# Fitting a minibinder to a bacterial S-adenosylhomocysteine hydrolase

How does a small protein grip a surface made largely of loops? This site, on a bacterial S-adenosylhomocysteine hydrolase (possibly a single domain of it), mixes prolines and other nonpolar side chains with charged and polar groups. A binder has to cover the oily patches while offering partners to any polar atoms it takes away from water.

Target sequence: MKNSKTLTTRVTERIARKRAKVLIREDFTDLGGYDQVGRILQALVRDGKLIKIGYGLYAKTRISTLNGSTVPAAPLPTLAKEALKRLGVSITPTRAEIDYQQGRSTQVPTGRLIGIQKRFNRKISFKEATINYELNTRQVPY

The starting binder, 63 residues long: MKLKVYGKKKGKEEIIYEGEDIMEAAYYLTGDEVNIVIVEYGDYELELKREGDFANVRIRKRQ

In silico complex, binder last:
């Protein structure tokens, strides 16, 4: 018969086999050229099989049983923290998170603000939700 | 302690998270999938609604 798999098929199968919910360009460097893989990932976003949450950052989706729409496979703060760790950015608690954890505040932070230990300016967002960063160069991870 | 977290929108409920961290439960309010997050805590329910960058918590006794 014919030779087996296109690059699109290989990328798609790689995504399906990975348990991680966030996909970065490094996940695919062994499969094909940077521009080719990039075009395939963008096509998967157009087809609703992935969402794009930032430059070179993609996430798996699910269908919500609450409203029938395609939504991220995990909350954006969860996906953003996974992405930052994959990119080598150390995460720290924010001041608001510390205050809440230590009983100085009764307001629960929603995770839209993520503490980071070094400068990082890649935007992470989905629809109207945007992750903001709090730079904490003097704090150590807790 | 284990938390069962329900997403609620337009009268529908679904378990969307089980874990130990109420801040992780509040992450679900960052998108538009749910308007309210319900956390079971013993004989009580904690109802979380997003206001800005925080979730307000209301507590009531389970029936």
């Amino acid at each position: 018969m014919k030779n087996s798999k296109t690059l699109t098929t290989r990328v798609t199968e790689r995504i399906a086999r990975k348990r991680a919910k966030v996909l970065i360009r490094e996940d695919f460097t062994d499969l094909g050229g940077y521009d080719q893989v990039g075009r395939i990932l963008q096509a998967l976003v157009r087809d609703g099989k992935l969402i794009k949450i930032g430059y070179g950052l993609y996430a798996k989706t699910r269908i919500s049983t609450l409203n029938g729409s395609t939504v991220p496979a995990a909350p954006l703060p969860t996906l953003a923290k996974e992405a930052l760790k994959r990119l080598g950015v150390s995460i720290t608690p924010t001041r608001a998170e510390i205050d809440y954890q230590q009983g100085r505040s009764t307001q629960v932070p929603t995770g839209r603000l993520i503490g980071i230990q070094k400068r990082f300016n890649r935007k992470i967002s989905f629809k109207e939700a945007t992750i903001n960063y709090e730079l904490n160069t003097r704090q150590v991870p807790y | 302690m284990k938390l069962k977290v329900y997403g609620k929108k337009k009268g529908k409920e679904e378990i969307i998270y089980e874990g130990e961290d109420i801040m992780e439960a509040a992450y679900y309010l960052t998108g538009d999938e749910v308007n309210i997050v319900i956390v079971e805590y013993g004989d009580y329910e904690l109802e979380l609604k997003r206001e800005g960058d925080f979730a307000n918590v209301r507590i009531r006794k389970r029936q």

Every structure and outcome here is computed, so each effect on binding is a plausible estimate that no experiment has checked.

At the start, the binder's helix lays M23 against the target's Y100 and P109, and Y27 against its P75 and P77. The backbone of binder residues D53 and A55 hydrogen-bonds to the target's T110 and V108, while the binder's first two strands lie near the target's L66.

## The helix and the loop after it

The first variant carries D32P, and predicted affinity increases. The binder's D32, in the loop after the helix, had no lasting contact, whereas proline rests against the target's F126 and K127. Its ring offers nonpolar surface and restricts the backbone, and either may outweigh the hydrogen bonds lost at binder residues E14 and T30. This becomes the best design so far.

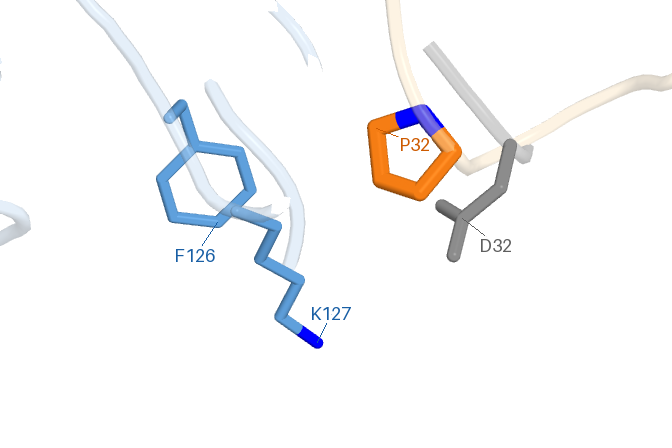
D32P beside the target's F126 and K127, with the old side chain gray, the new one orange and target residues blue. Only one of the repeated predictions is pictured each time, with dashes for its possible hydrogen bonds; the text follows the consensus of the predictions, so the two can differ.

With I16V and Y27E together, predicted affinity decreases. Binder position 16, on the second strand, stays clear of the target in both forms. On the helix, glutamate keeps tyrosine's contact with the target's P75 and P77, hydrogen-bonds to T78 and forms a salt bridge with K81, but gives up T110 and G111. Either mutation could be responsible, and neither is kept.

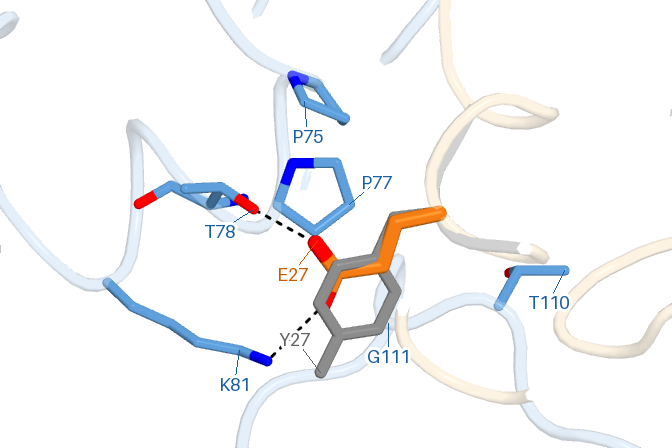
Y27E among the target's P75, P77, T78, K81, T110 and G111.

Pairing I22L with E51D increases predicted affinity. In the binder's helix, I22 lay against the target's Y100, and leucine meets V108 instead. Moving the branch one carbon outward may suit that nonpolar neighbor, and leucine also favors helices. Position 51, on the fourth strand, has no persistent contact before or after. The credit cannot be divided, and both mutations carry forward.

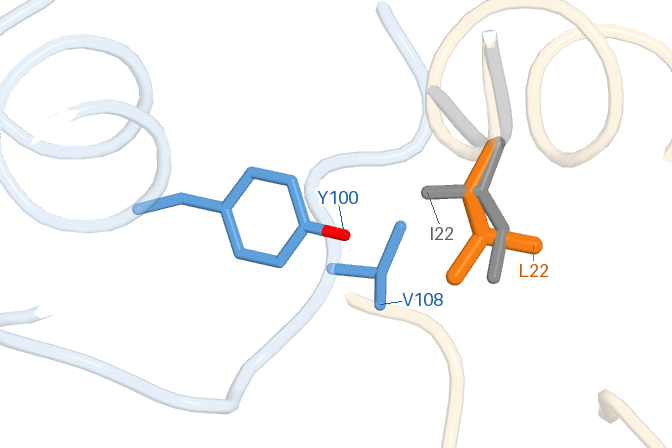
I22L with the target's Y100 and V108.

Y27E alone leaves predicted affinity essentially unchanged. Again the binder trades contact with the target's T110 and G111 for hydrogen bonds to T78 and a salt bridge with K81. A charged group pays to shed its water, so new polar bonds need not bring a net gain. The best design so far retains tyrosine.

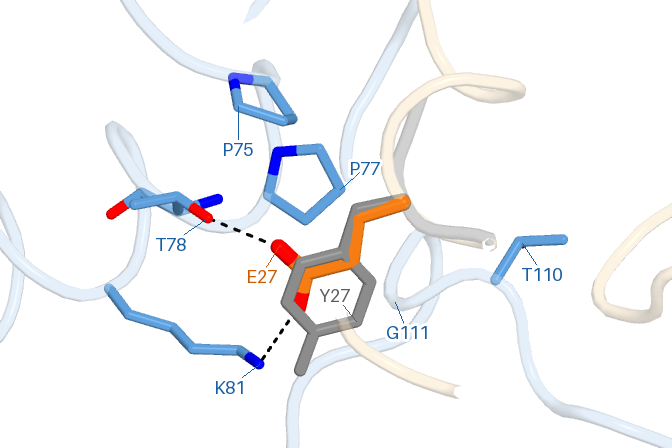
Y27E near the target's P75, P77, T78, K81 and T110.

## The strands on either flank

Next come K9E and F54L, and predicted affinity increases. On the binder's first strand, K9 made no regular contact, but glutamate lies along the target's L66 and N67 and hydrogen-bonds to N67. Nearby, the binder's E14 gains a salt bridge with the target's R62 and hydrogen bonds to T65. On the fifth strand, leucine keeps phenylalanine's contacts with the target's Q107 and P109 but leaves A96 and V108. The new polar network is a plausible cause, though neither mutation is isolated. Both join the best design so far.

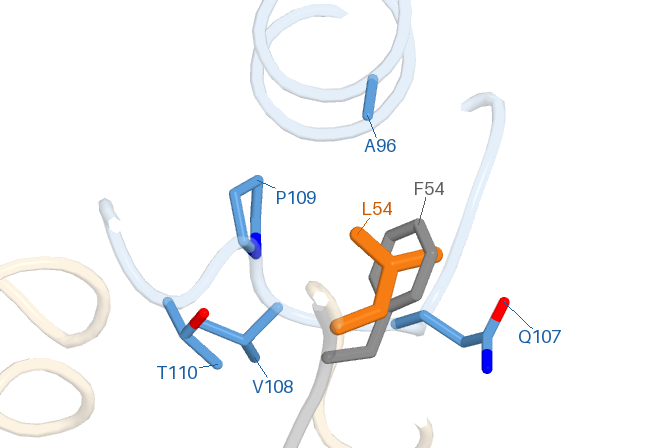
F54L beside the target's A96, Q107, V108, P109 and T110.

Combining D51F with L54M decreases predicted affinity. The binder's D51 by now hydrogen-bonds to the target's Q107, which phenylalanine can only graze. Methionine at 54 regains the target's A96 and V108, while the binder's E14 loses its salt bridge with R62. The added nonpolar contact may not repay the missing polar bonds, and the pair is dropped.

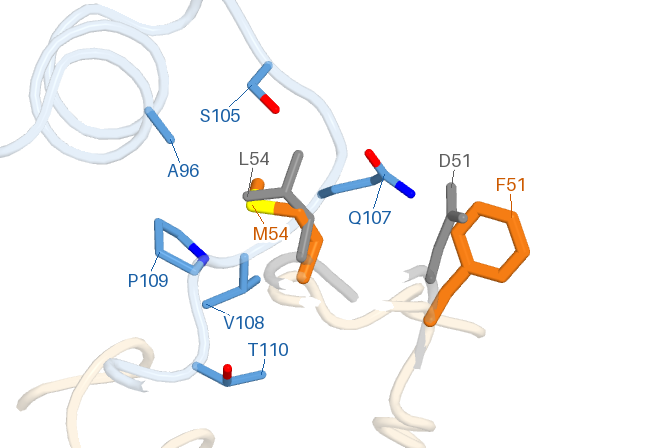
L54M and D51F around the target's A96, Q107, V108 and P109.

After E9F, predicted affinity decreases sharply. The binder's new ring still touches the target's L66 and N67 but cannot replace glutamate's hydrogen bond to N67. The binder's E14 also loses its bond to the target's T65 backbone. This edge seems to reward a polar partner more than an oily cover, so E9 stays.

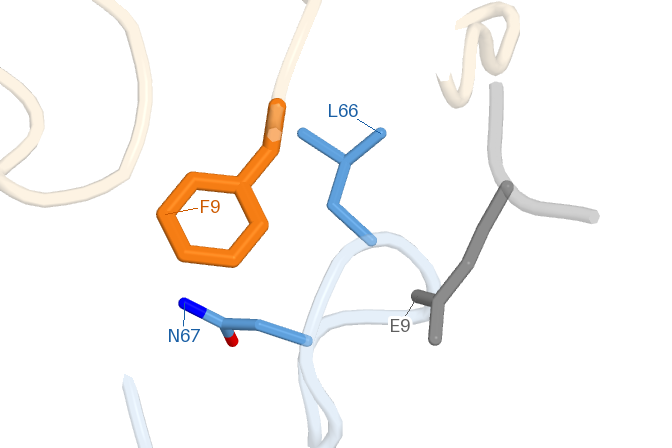
E9F at the target's L66 and N67, with the old binder laid onto the new pose.

## The helix face and its neighbors

M23F and D53N together bring a large decrease in predicted affinity. Phenylalanine keeps the binder methionine's contacts with the target's Y100, Q101, V108 and P109, and adds E97. In the loop before the fifth strand, asparagine preserves the hydrogen bonds to the target's T110 but loses L113. A rigid ring may fit poorly, or the lost negative charge may matter near the target's R112. The variant cannot separate these ideas and is discarded.

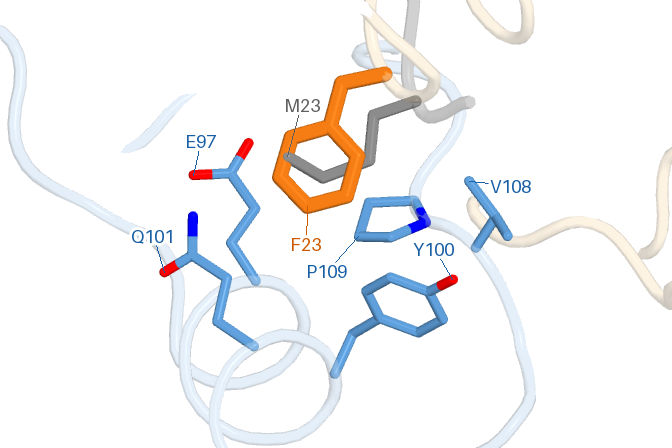
M23F among the target's E97, Y100, Q101, V108 and P109.

Y27E returns on the current background, and predicted affinity decreases. The local exchange is the same, with polar bonds to the target's T78 and K81 replacing contact with T110 and G111. This time the binder's E9 also loses its hydrogen bond to the target's N67, and E14 its salt bridge to R62. A formerly neutral swap may cost more once there is a distant network to disturb. Tyrosine remains.

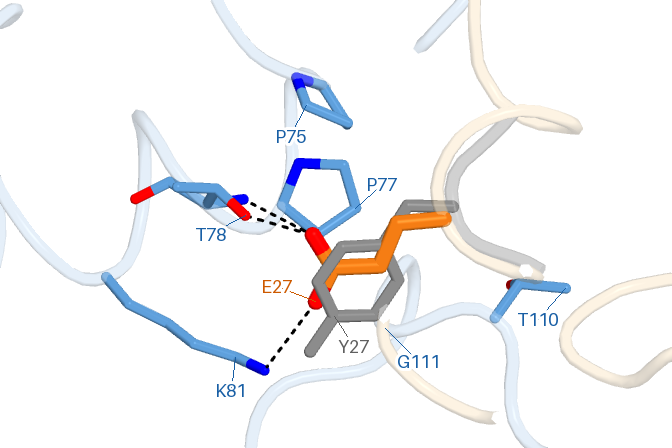
Y27E with the target's P75, P77, T78, K81 and G111.

Predicted affinity decreases with T30A, at the end of the binder's helix. Threonine only brushed the target's R112 and A129, while the alanine sits against P77 and R112 and hydrogen-bonds to R112 through its backbone. Those local gains do not explain the result. The binder may shift, since E9 lets go of the target's N67 and E14 loses its salt bridge with R62. T30 is retained.

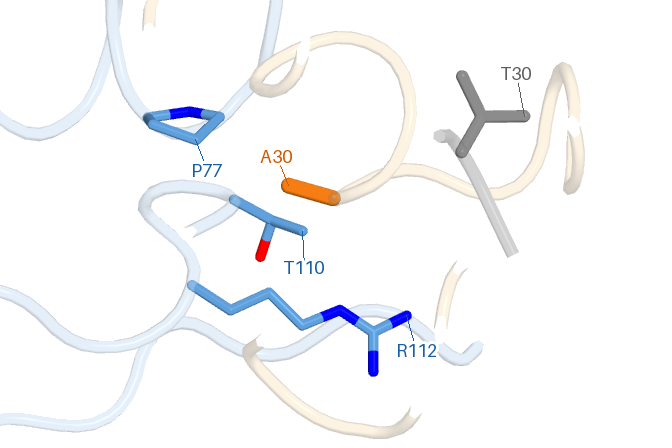
T30A near the target's P77, T110 and R112, with the old binder superimposed on the new pose.

The variant G7Y, on the binder's first strand, decreases predicted affinity. Tyrosine lies against the target's L66, which glycine hardly reached. Across the interface, however, the binder's A26 loses the target's T110 and D51 loses its hydrogen bond to Q107. Bulk at one edge may unseat the other, and glycine stays.

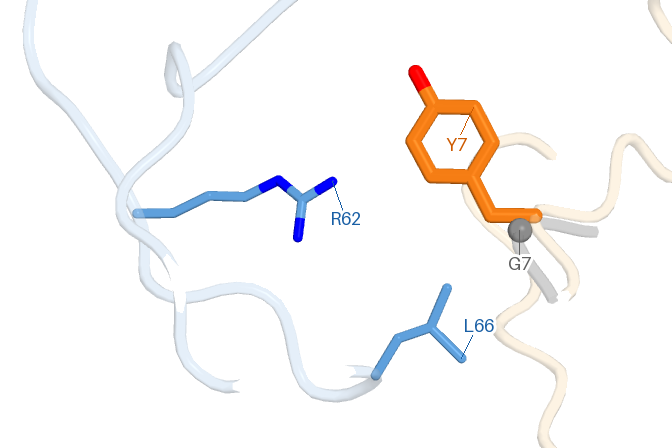
G7Y beside the target's R62 and L66.

For M23L, the decrease in predicted affinity is large. Leucine on the binder's helix still meets the target's Y100 and P109 but no longer reaches Q101 or V108. Methionine's long, unbranched chain probably follows this surface in a way that a shorter, branched one cannot. Similar hydrophobicity does not ensure a similar fit, and M23 is kept.

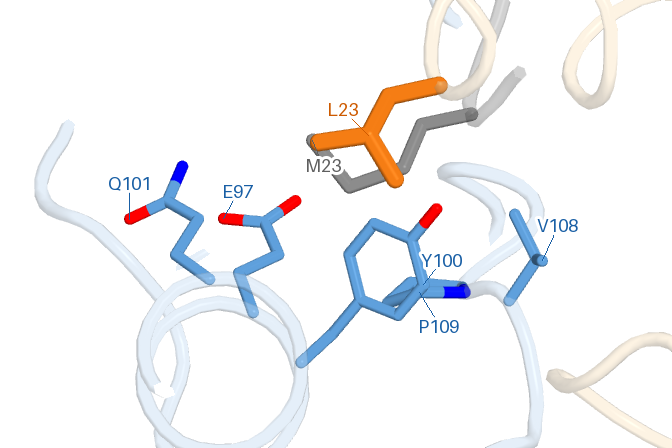
M23L facing the target's E97, Y100, Q101, V108 and P109.

Introducing A55N on the binder's fifth strand steeply decreases predicted affinity. The backbone pairing with the target's V108 survives, and asparagine adds both side-chain contact and a hydrogen bond to that residue's backbone. Yet the binder's M23 loses V108, and D51 loses its bond to the target's Q107. The larger, polar side chain may crowd a spot where alanine lets its neighbors settle. Alanine remains.

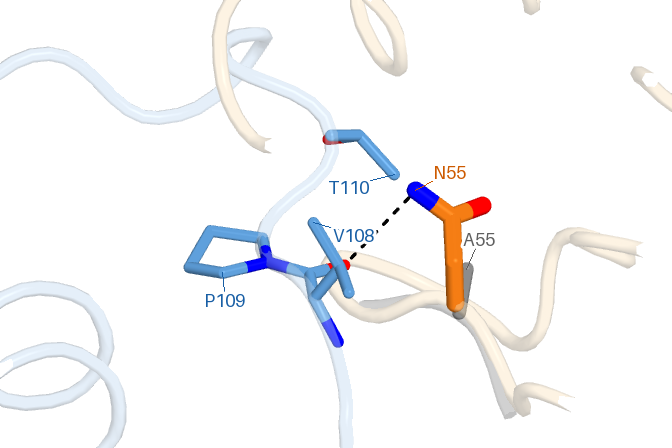
A55N alongside the target's V108, P109 and T110.

When L22F is joined by E33K, predicted affinity decreases markedly. The binder's L22 rested on the target's V108, but phenylalanine only skims V108 and Y100, and neighboring M23 loses V108 too. In the binder's loop, lysine removes a like-charge pairing with the target's E128 without finding a partner. Poorer packing around V108 is a reasonable suspect, although the charge reversal could contribute. Neither mutation is kept.

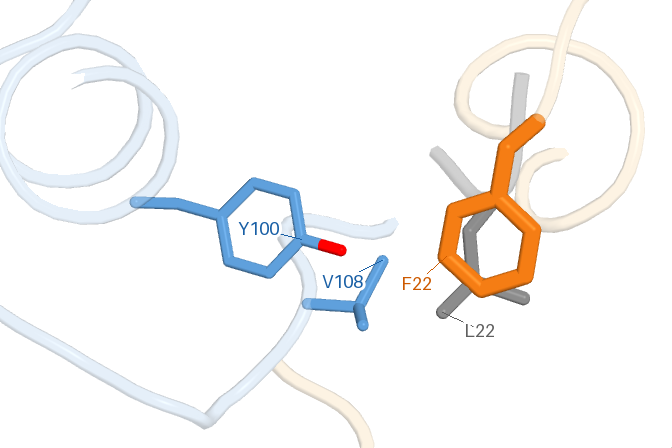
L22F near the target's Y100 and V108.

## The second strand

With E13K, predicted affinity decreases. The binder's E13 had only a glancing contact with the target's L66, and lysine has none that lasts. The effect looks indirect: the binder's E9 leaves the target's L66 and N67, and E14 loses its salt bridge with R62. Extra positive charge may be unwelcome on a strand facing that arginine, and E13 stays.

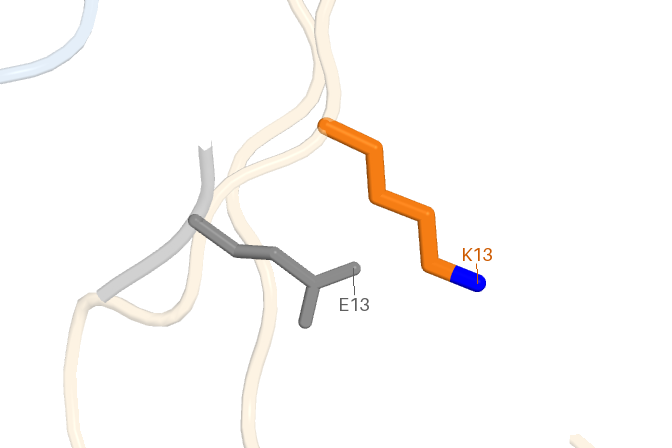
E13K with the old binder laid onto the new pose and no target residue close enough to draw.

## The helix end and the adjoining loop

Y27K decreases predicted affinity. Lysine on the binder's helix still touches the target's P75 and P77, but it loses T110 and G111 and replaces the hydrogen bond to K81 with a nearby like charge. Repulsion and reduced coverage probably both count, and the mutation is set aside.

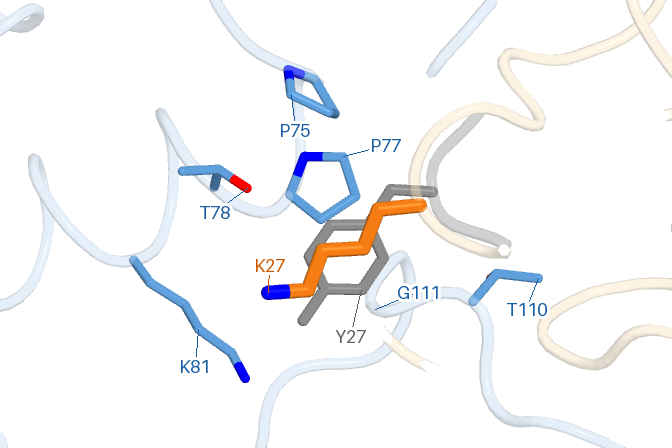
Y27K among the target's P75, P77, K81, T110 and G111.

Under Y27W, predicted affinity decreases heavily. Tryptophan spreads over the target's P75, P77, T78, K81 and T110, but loses G111 and tyrosine's hydrogen bond to K81. The binder's E14 also loses its salt bridge with the target's R62. The larger ring may push the binder out of position, so the best design so far keeps Y27.

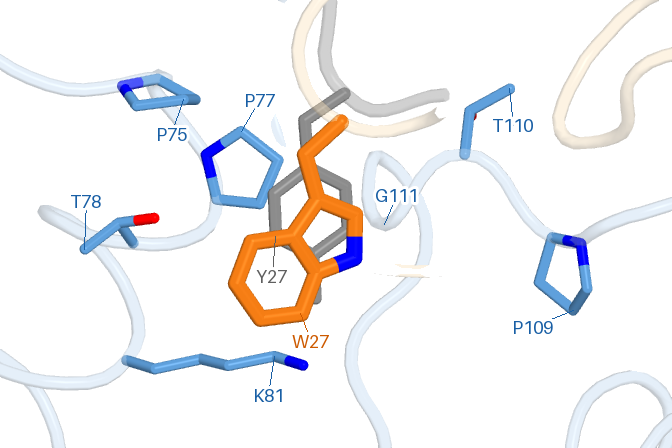
Y27W against the target's P75, P77, T78, K81 and T110.

G31P, just past the binder's helix, increases predicted affinity. Glycine lightly touched the target's R112, and proline touches A129 just as lightly, so direct contact explains little. Replacing the most flexible residue with the most restricted may hold the loop in a useful shape. The binder's E14 also gains a hydrogen bond to the target's S64. This is now the best design so far.

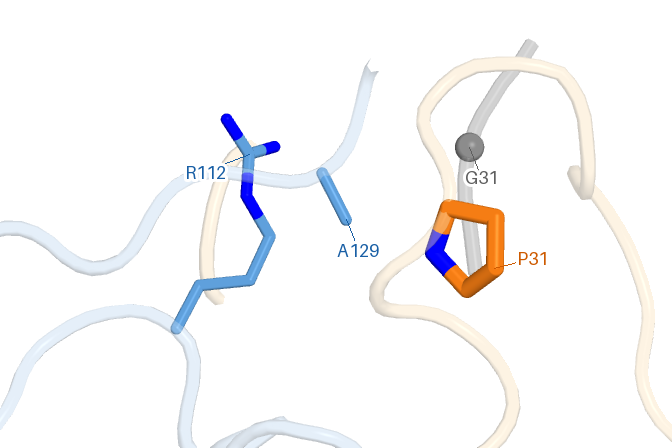
G31P near the target's R112 and A129.

P32Y with L54I gives a large decrease in predicted affinity. The binder's P32 rested on the target's E128, whereas tyrosine spreads across V71, P72, F126, K127 and A129 and makes a backbone hydrogen bond to N67. Isoleucine at binder position 54 keeps the target's Q107 but loses P109, and the binder's M23 loses V108. A looser loop or weaker central packing could outweigh the new contacts. Both mutations are discarded.

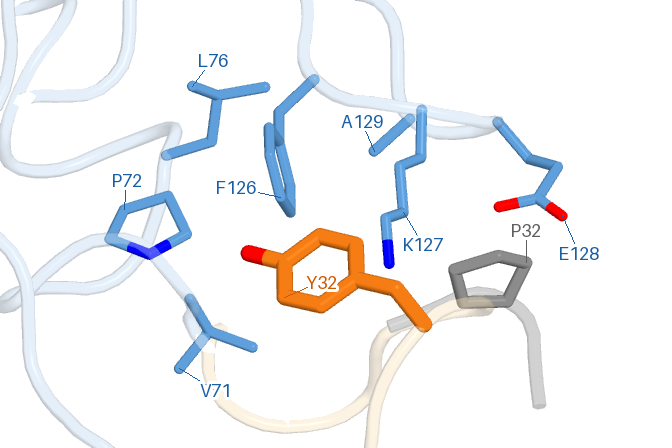
P32Y near the target's V71, P72, F126, K127, E128 and A129, with the old binder laid onto the new pose.

## The whole interface

The best design overall carries K9E, I22L, G31P, D32P, E51D and F54L. Its predicted affinity is far higher than that of the start, and its interface is modelled with confidence.

Final sequence: MKLKVYGKEKGKEEIIYEGEDLMEAAYYLTPPEVNIVIVEYGDYELELKRDGDLANVRIRKRQ

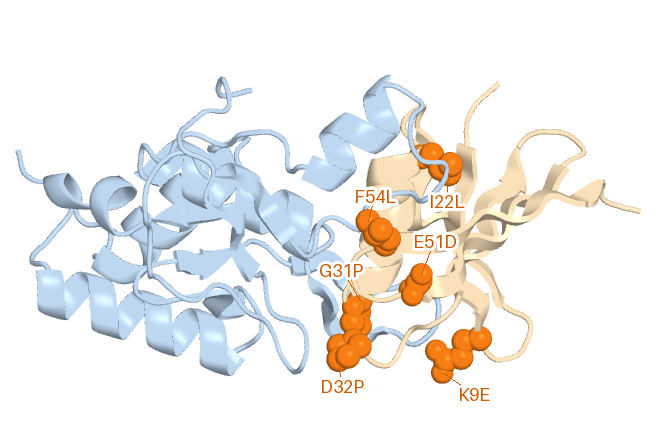
The final complex, with the target pale blue, the binder pale orange and the side chains that differ from the start as orange spheres.

At the center, the predictions favor closely fitted nonpolar side chains over the target's Y100, V108 and P109. On the binder, that means flexible methionine at 23 and small alanine at 55, with the backbone of 53 and 55 paired to the target's T110 and V108. Leucines at 22 and 54 complete this patch, though both were only assessed alongside other mutations. Tyrosine at binder position 27 covers the target's P75 and P77 while hydrogen-bonding to K81, and no replacement tried improves on it.

At the edges, the predictions favor acidic binder residues: E9 for the target's N67, E14 for R62, S64 and T65, and probably D51 for Q107. After the helix, they favor threonine at 30 and prolines at 31 and 32.

They disfavor lysine at binder positions 13 and 27, leucine at 23, and added bulk at 7, 9, 27 and 55. Extra contacts at one residue often come with losses elsewhere, so the mutations favored here are those that suit the interface as a whole.